Biochemist: A methionine on one of the target's helices lies against a phenylalanine of the binder. The target is a DUF2383 domain-containing protein from a Bacillota bacterium, possibly a single domain of it, and the binder is a 70-residue minibinder.

Target sequence: MQPKDQRGQNAAERDNTELLKDIYQDAKMGEETLKTLLKTIESGQIKSDLQAQMAGYAAFYGKAQKELAKLHADPEEVGPLTKASSYLGVKMNAMLDRSPSHVAEMTIEGSTMGIVSTTESLNRHPEAGREAKRLANDVLAFEQENIERMKHYL

Starting binder: SRRDRMDLLFIRVAGLAEQAYETDDPGERRRLLAQIRRLIRRMEAAARGTHDPFFRFILRQAISIYRRLR

The predicted pose of the binder on its target:
């Protein structure tokens, strides 16, 4: 392997790491957002469904974290200002309308953002590894399933 | 940063929204809603020219809050 080929290998390593970081960050935010939303929900089937979604997000950032560890890279979280605004957004929207249909609307919008973000990350990181891309596609399928499930409450 | 500005604008919206939710004075509520609408216009301007899905998401959250308060 000639020294010039290291630039291509570094690009693939960078793409792989950055895709995994995006997956971790998005899934971690999804889990934390649902945790906040669940504090405002007392009972019902929608609570069970959202608890399952929260567990799914935790599984995804856990898988991303394991892959990052293999690369000797650290996961990255959103900054405290973004965490504060996200918390307040959930709190205020839930306070203004606690109906299952509003909760479903909010979570569908969140899942839609997750689909767009993950798809854009895939497009920005074309040289990412096969396993990282598979994980990203699994996230997309999960978000789509979440949307279909929440539609039942609209 | 552009993201920090967006987050700060939204935090201000949330604070005003809480006041509008708690007030019994229709005039005060109307003035607070007008302030929220102006902040949303600033959020729209901050989101212009970016493809970052976070900007669109947080903007929709602010609009949802405003809609529910009206």
């Amino acid at each position: 392997m000639q020294p010039k080929d290291q630039r291509g290998q570094n690009a693939a390593e960078r793409d792989n790491t950055e895709l995994l970081k995006d997956i971790y960050q998005d899934a971690k935010m999804g889990e934390e957002t649902l945790k906040t939303l669940l504090k405002t929900i007392e009972s019902g089937q929608i609570k069970s469904d959202l608890q399952a979604q929260m567990a799914g997000y935790a599984a995804f950032y856990g898988k991303a974290q394991k892959e990052l560890a293999k690369l000797h890279a650290d996961p990255e979280e959103v900054g405290p200002l973004t965490k504060a605004s996200s918390y307040l957004g959930v709190k205020m929207n839930a306070m203004l309308d606690r109906s299952p249909s509003h909760v479903a609307e909010m979570t569908i919008e969140g899942s839609t953002m997750g689909i767009v973000s993950t798809t854009e990350s895939l497009n920005r990181h074309p040289e990412a590894g096969r396993e990282a891309k598979r994980l990203a596609n699994d996230v997309l399928a999960f978000e789509q399933e979440n949307i279909e499930r929440m539609k039942h409450y609209l | 940063s552009r993201r920090d500005r967006m987050d700060l604008l939204f935090i201000r919206v949330a604070g005003l929204a809480e006041q509008a939710y708690e007030t019994d004075d229709p005039g005060e509520r109307r003035r607070l809603l007008a302030q929220i609408r102006r902040l949303i216009r600033r959020m729209e301007a901050a989101a212009r020219g970016t493809h970052d899905p976070f900007f669109r998401f947080i903007l929709r959250q602010a609009i949802s809050i405003y809609r529910r308060l009206r």

How do they fit together?

Structural biologist: All the structures here are computed, as is every judgment that a mutation strengthens, weakens or maintains binding. That methionine is target M113, next to binder F57. The binder's first helix runs along the target from L81 to L96, while its third reaches from L96 across to S117. Mutations are always in the binder, and each variant is built on, and compared with, the best design so far.

Biochemist: What do R60K and Q61M do in the third helix?

Structural biologist: They are expected to enhance affinity. R60 has no stable partner, whereas K60 forms a salt bridge with target E109. M61 retains a hydrogen bond to target N93, through backbone, and adds nonpolar contact with M106. Either gain could matter, and both mutations carry forward into the best design so far.

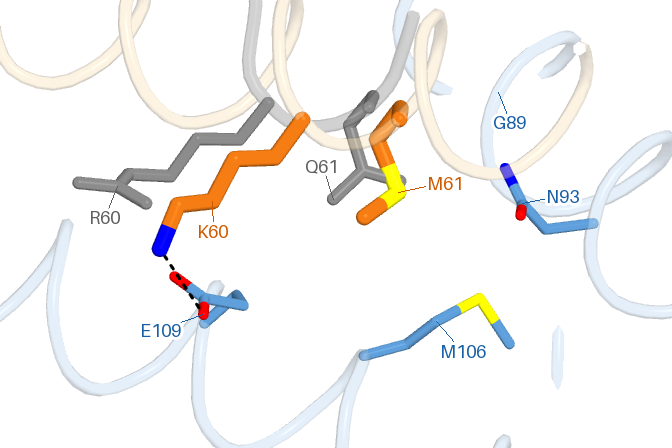
R60K and Q61M near target G89, N93, M106 and E109, with old side chains gray, new ones orange and target residues blue. Each close-up shows one of several predicted models, with close polar atoms joined by dashes; the description keeps to bonds found in a majority of the models.

Biochemist: How about F10V in the first helix, with F57M in the third?

Structural biologist: That pair is expected to reduce affinity greatly. V10 still meets target S85 but falls short of L88 and G89. The F57 ring covers target E109, G110 and M113, while methionine only grazes M113. Glycine leaves room for a flat ring, which a flexible chain may fill poorly.

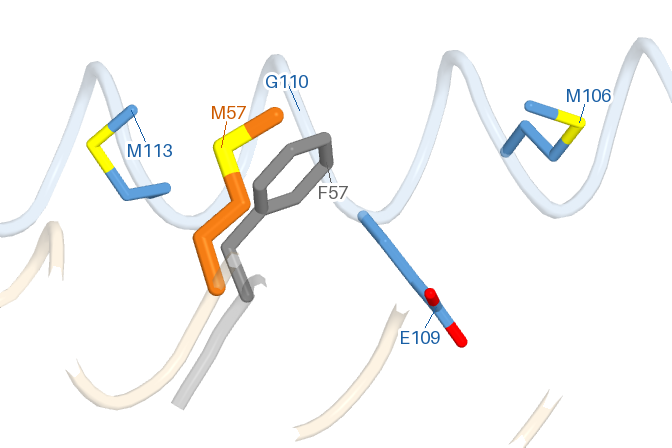
F57M beside target M106, E109, G110 and M113.

Biochemist: And P53S with K60E, both in the third helix?

Structural biologist: A large reduction in affinity is expected. Serine trades proline's packing against target M113, V116 and S117 for a hydrogen bond to target D26. E60 replaces the salt bridge with a negative charge near target E109. Lost packing and repulsion are both plausible causes.

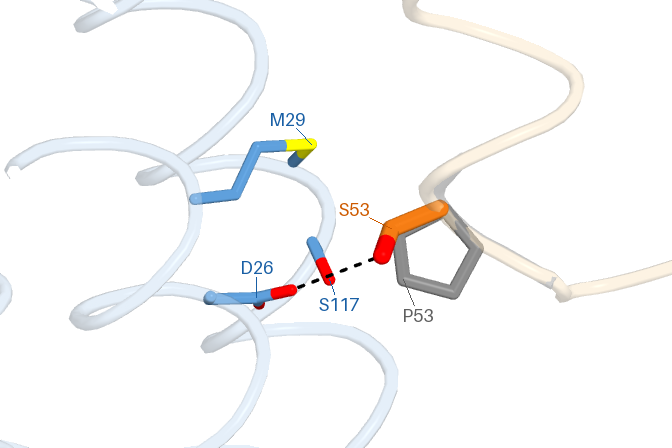
P53S near target D26, M29 and S117, with the old binder overlaid on the new pose.

Biochemist: What about P53M with I65V, farther along that helix?

Structural biologist: Affinity is expected to fall sharply. M53 reaches target D26 and keeps M113 and S117, but leaves V116. The shorter V65 holds target L96 and loses M92. Binder I11 and E18 also lose contacts, so the fit may be disturbed more widely.

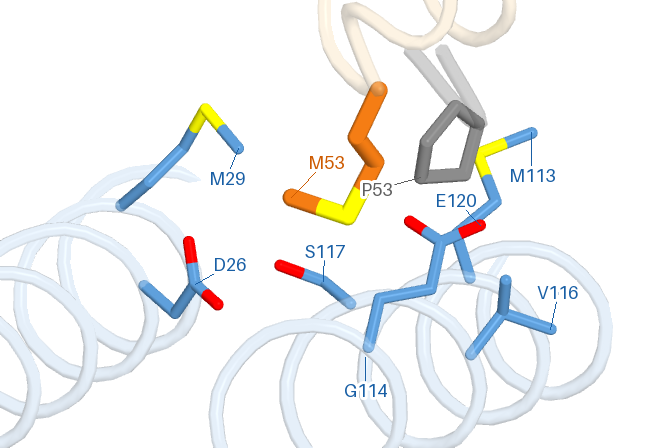
P53M among target D26, M29, M113, G114, V116, S117 and E120.

Biochemist: In the first helix, how do D7E and F10T fare?

Structural biologist: They are expected to reduce affinity substantially. D7 hydrogen-bonds to target S85 and to both the side chain and backbone of T82. Glutamate keeps only a bond to T82, suggesting it is too long for that arrangement. T10 gives up target L88 and G89.

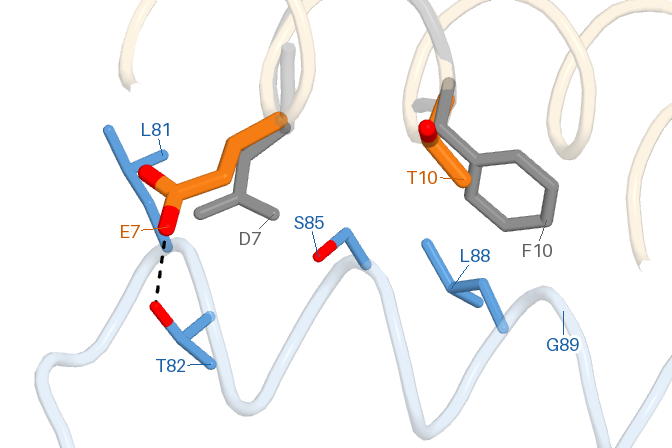
D7E and F10T facing target L81, T82, S85, L88 and G89.

Biochemist: What happens with A14V in the first helix, plus F57L?

Structural biologist: Here the expectation is reduced affinity. V14 adds target M92 to alanine's contact with L88, but binder F10 loses L88 and E18 loses M92. L57 retains target E109 and M113 without covering G110, perhaps because a branched chain cannot lie as flat as a ring.

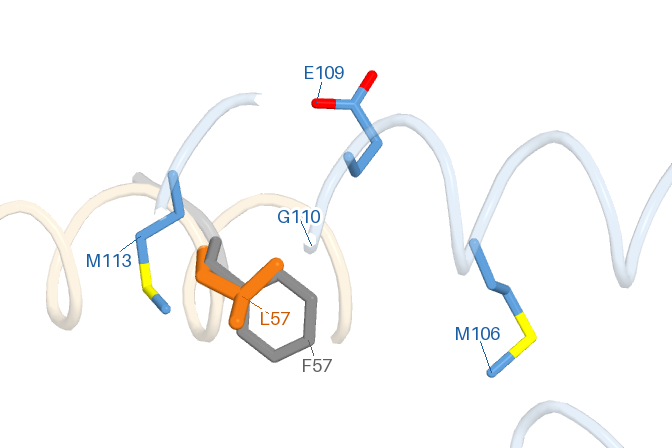
F57L beside target M106, E109, G110 and M113.

Biochemist: And R68Q with L69Y, at the end of the third helix?

Structural biologist: Expected affinity drops steeply. R68 lies against target L96, D97 and H102 and forms a salt bridge with D97. Shorter, neutral glutamine keeps only L96. Tyrosine touches L96 just as leucine does, so the lost charge pair is the likelier cause, though it isn't isolated.

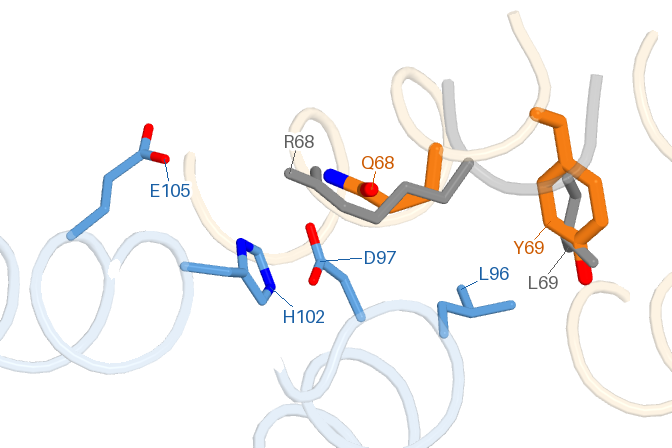
R68Q and L69Y near target L96, D97, H102 and E105.

Biochemist: What comes of I11L in the first helix, with P53L?

Structural biologist: The variant is expected to reduce affinity considerably. Moving the side-chain branch at position 11 keeps target S85 but loses L88. L53 lets go of target V116, and nearby binder F54 and F57 lose M113 and E109, respectively. Being hydrophobic seems insufficient without the matching shape.

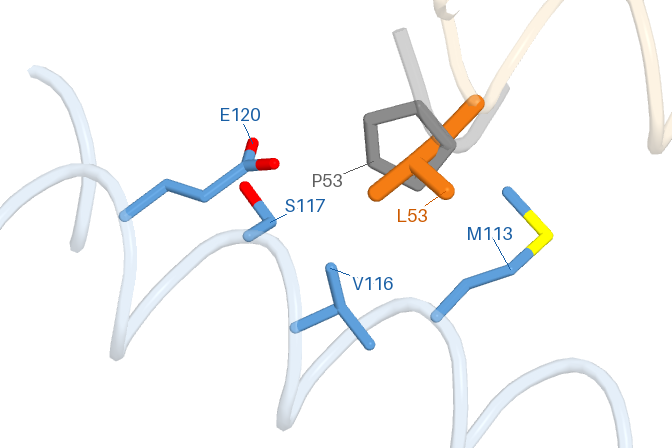
P53L against target M113, V116, S117 and E120.

Biochemist: How does D7T with P53K compare?

Structural biologist: It is expected to reduce affinity by a wide margin. T7 touches only target L81, abandoning the hydrogen bonds to T82 and S85. K53 keeps target V116 and gains a salt bridge with E120, but leaves M113 and S117. An exposed charge pair probably cannot repay those losses.

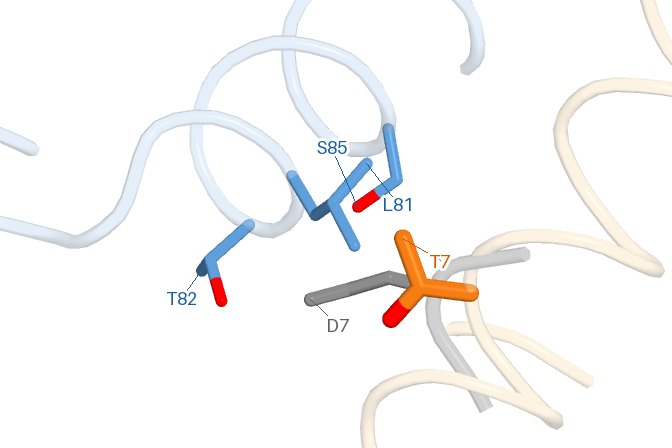
D7T beside target L81, T82 and S85.

Biochemist: What about the third helix's phenylalanines, with F54V and F57Y?

Structural biologist: A major loss of affinity is expected. F54 spans target T82 and M113, while valine reaches only M113. Y57 preserves the ring's contacts with target E109, G110 and M113, which points suspicion toward the smaller side chain at 54.

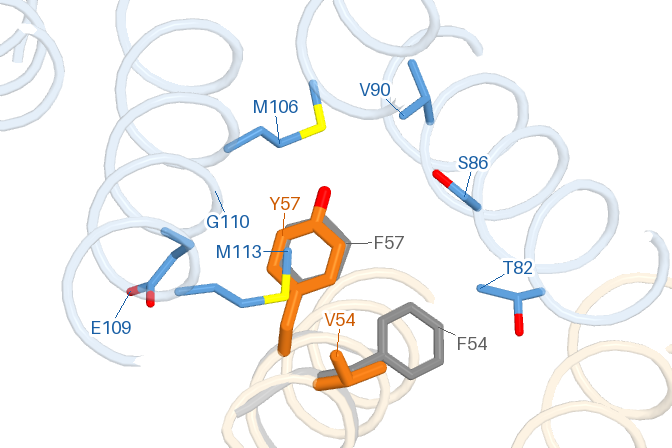
F54V and F57Y among target T82, S86, V90, M106, E109, G110 and M113.

Biochemist: And A14V with H51Y, in the loop before the third helix?

Structural biologist: Together they are expected to reduce affinity greatly. Histidine and tyrosine alike only brush target E120. V14 again adds target M92 while binder F10 loses L88. Crowding is possible, but the contacts don't explain so large a drop.

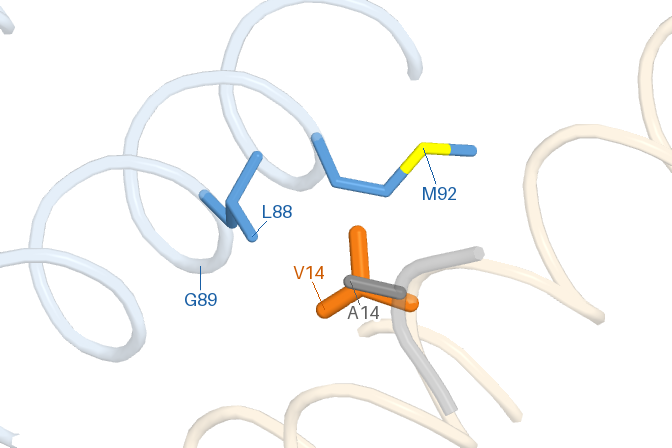
A14V near target L88, G89 and M92.

Biochemist: What do D4S and A14R do in the first helix?

Structural biologist: Much weaker affinity is expected. S4 loses aspartate's contact with target L81. R14 reaches target M92 as well as L88, but binder I11 comes away from S85 and L88. A long, charged side chain may sit awkwardly on this nonpolar patch.

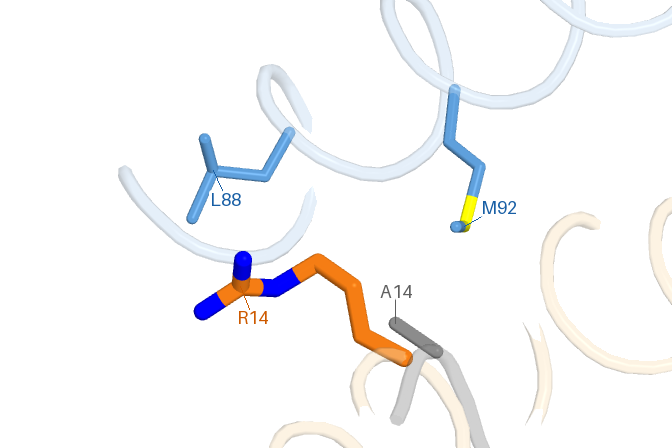
A14R against target L88 and M92.

Biochemist: Suppose A14R comes with D7F instead?

Structural biologist: That is expected to reduce affinity severely. The binder's placement is too uncertain to describe new contacts. Chemically, phenylalanine cannot replace D7's side-chain hydrogen bonds to target T82 and S85, and arginine is far bulkier than the alanine facing L88.

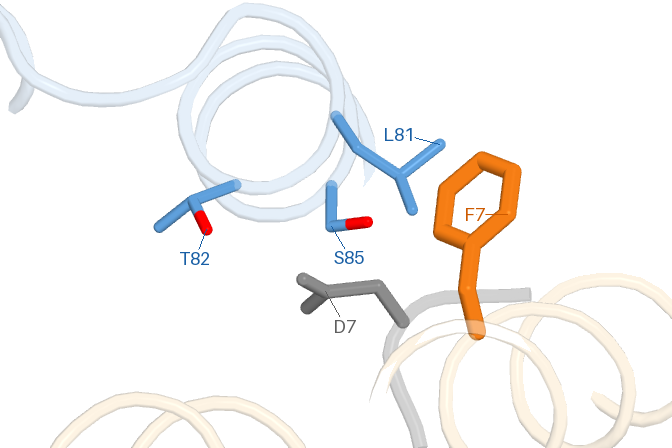
D7F near target L81, T82 and S85.

Biochemist: In the third helix, what about P53V and S64M?

Structural biologist: They are expected to reduce affinity. V53 holds target M113 and S117 but misses V116. M64 exchanges serine's hydrogen bond to target N93 for packing against E105 and M106. Either change could be responsible.

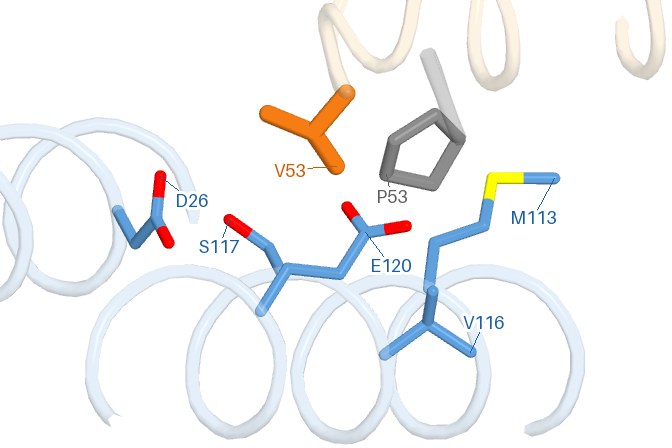
P53V near target D26, M113, V116, S117 and E120.

Biochemist: How do F10E and L69I turn out?

Structural biologist: Affinity is expected to stay about the same, and neither mutation is kept. E10 touches target S85 but loses L88 and G89, while I69 maintains leucine's contact with L96. Binder I11 and A17 pick up target A84 and M92, respectively, perhaps compensating. V10 and T10 lose the same contacts as E10, so that loss alone probably doesn't explain their variants' outcomes.

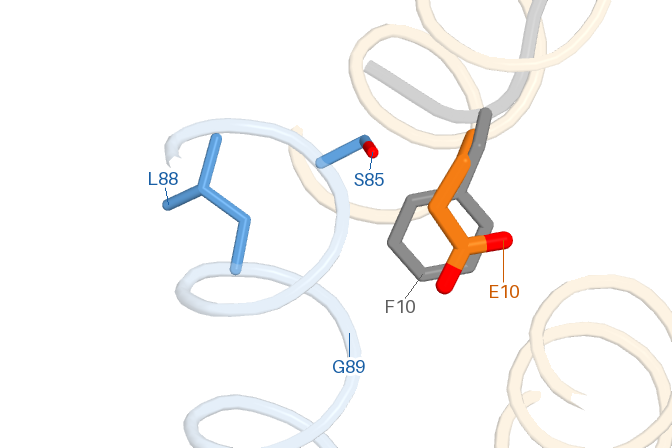
F10E beside target S85, L88 and G89.

Biochemist: And I11L with E18M, both in the first helix?

Structural biologist: These are expected to reduce affinity sharply. L11 shifts from target S85 and L88 to L81, and M18 barely reaches M92, which glutamate rests against. Binder D4 loses L81 and D7 loses its packing on S85, suggesting a less well seated helix.

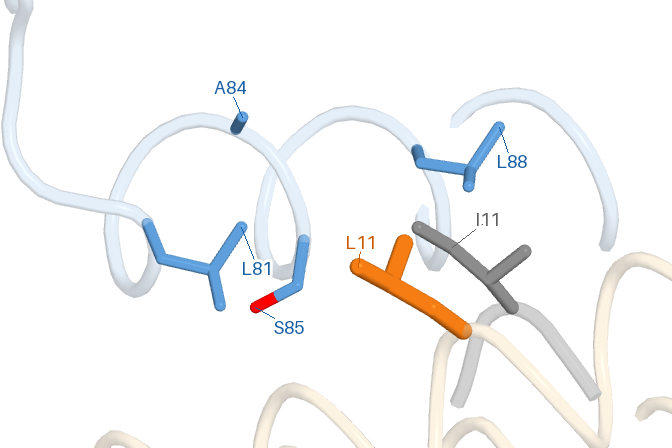
I11L among target L81, A84, S85 and L88.

Biochemist: What about F54W with F57Y?

Structural biologist: This pair is expected to enhance affinity. Tryptophan keeps target T82 and M113 and extends to M29, S85 and S86, apparently filling space that phenylalanine leaves open. Y57 maintains target E109, G110 and M113, and binder D7 gains a backbone hydrogen bond with S85.

The F54V variant also carries F57Y, so position 54 accounts for the gap between these two variants, though tyrosine's own contribution is unknown. Both mutations carry forward into the best design so far.

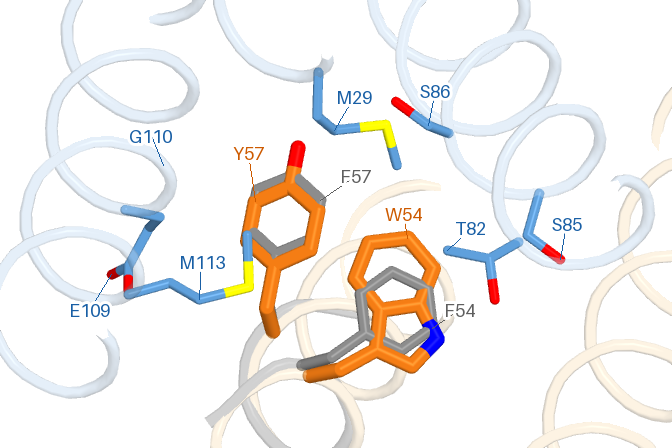
F54W and F57Y against target M29, T82, S85, S86, E109, G110 and M113.

Biochemist: On that background, what do P53L and L69N do?

Structural biologist: Reduced affinity is expected. L53 keeps target M113 and V116 but loses S117, while polar N69 still touches L96. Binder W54 loses M29 and S85, and Y57 loses G110. Proline's compact, rigid ring may help seat those aromatic neighbors.

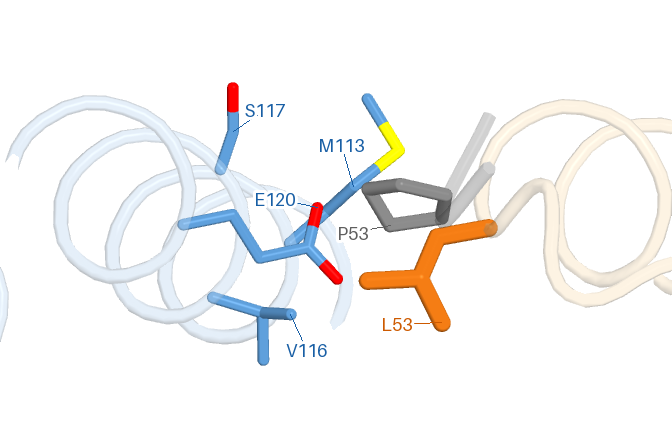
P53L beside target M113, V116, S117 and E120.

Biochemist: And I11Y with W54S?

Structural biologist: They are expected to reduce affinity greatly. Y11 meets target L88, as isoleucine does. Serine scarcely reaches target M113 and gives up M29, T82, S85 and S86, and binder D7's backbone hydrogen bond with S85 disappears. Emptying the tryptophan's space is the likelier cause.

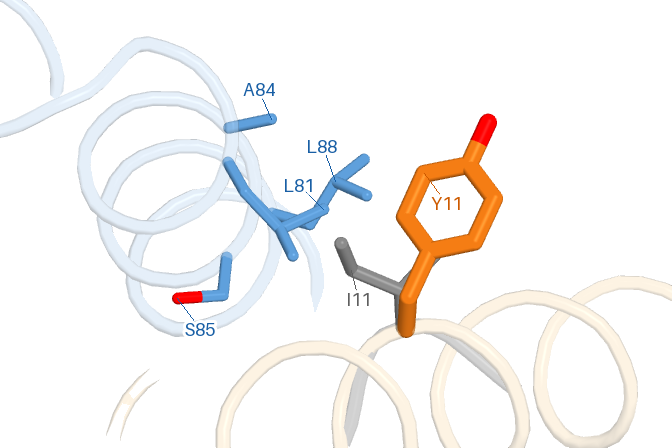
I11Y near target L81, A84, S85 and L88.

Biochemist: Which design is best overall?

Structural biologist: The one carrying F54W, F57Y, R60K and Q61M. Its interface is predicted with confidence, and it is expected to have much higher affinity than the starting binder.

Final binder: SRRDRMDLLFIRVAGLAEQAYETDDPGERRRLLAQIRRLIRRMEAAARGTHDPWFRYILKMAISIYRRLR

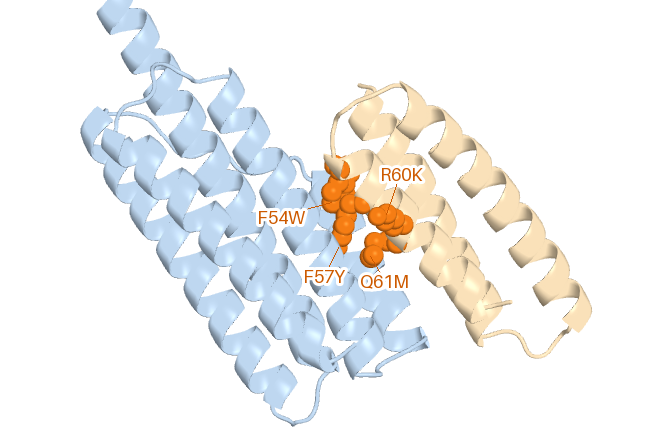
The final complex, with the target pale blue, the binder pale orange and side chains that differ from the start as orange spheres.

Biochemist: So what does this target want from a binder?

Structural biologist: The predictions favor a large aromatic side chain at binder position 54, with tryptophan reaching target M29, T82, S85, S86 and M113. Beside it, they favor a flat ring at 57 over target G110, and proline at 53 against M113, V116 and S117. Positive charges fit the acidic residues, with binder K60 at target E109 and binder R68 at target D97. Binder M61 and I65 supply nonpolar packing against target M106, M92 and L96, and binder S64 hydrogen-bonds to target N93 and H102.

In the first helix, they favor aspartate at 7 for hydrogen bonds to target T82 and S85, with isoleucine at 11 and a small alanine at 14 against target L88. Positions 10 and 69 appear to allow some variation.

Because the mutations come in pairs, most individual preferences are inferences. With that caveat, the predictions argue against shrinking 54, removing the ring at 57, replacing P53 or D7, enlarging 14, neutralizing 68, or placing a negative charge opposite target E109.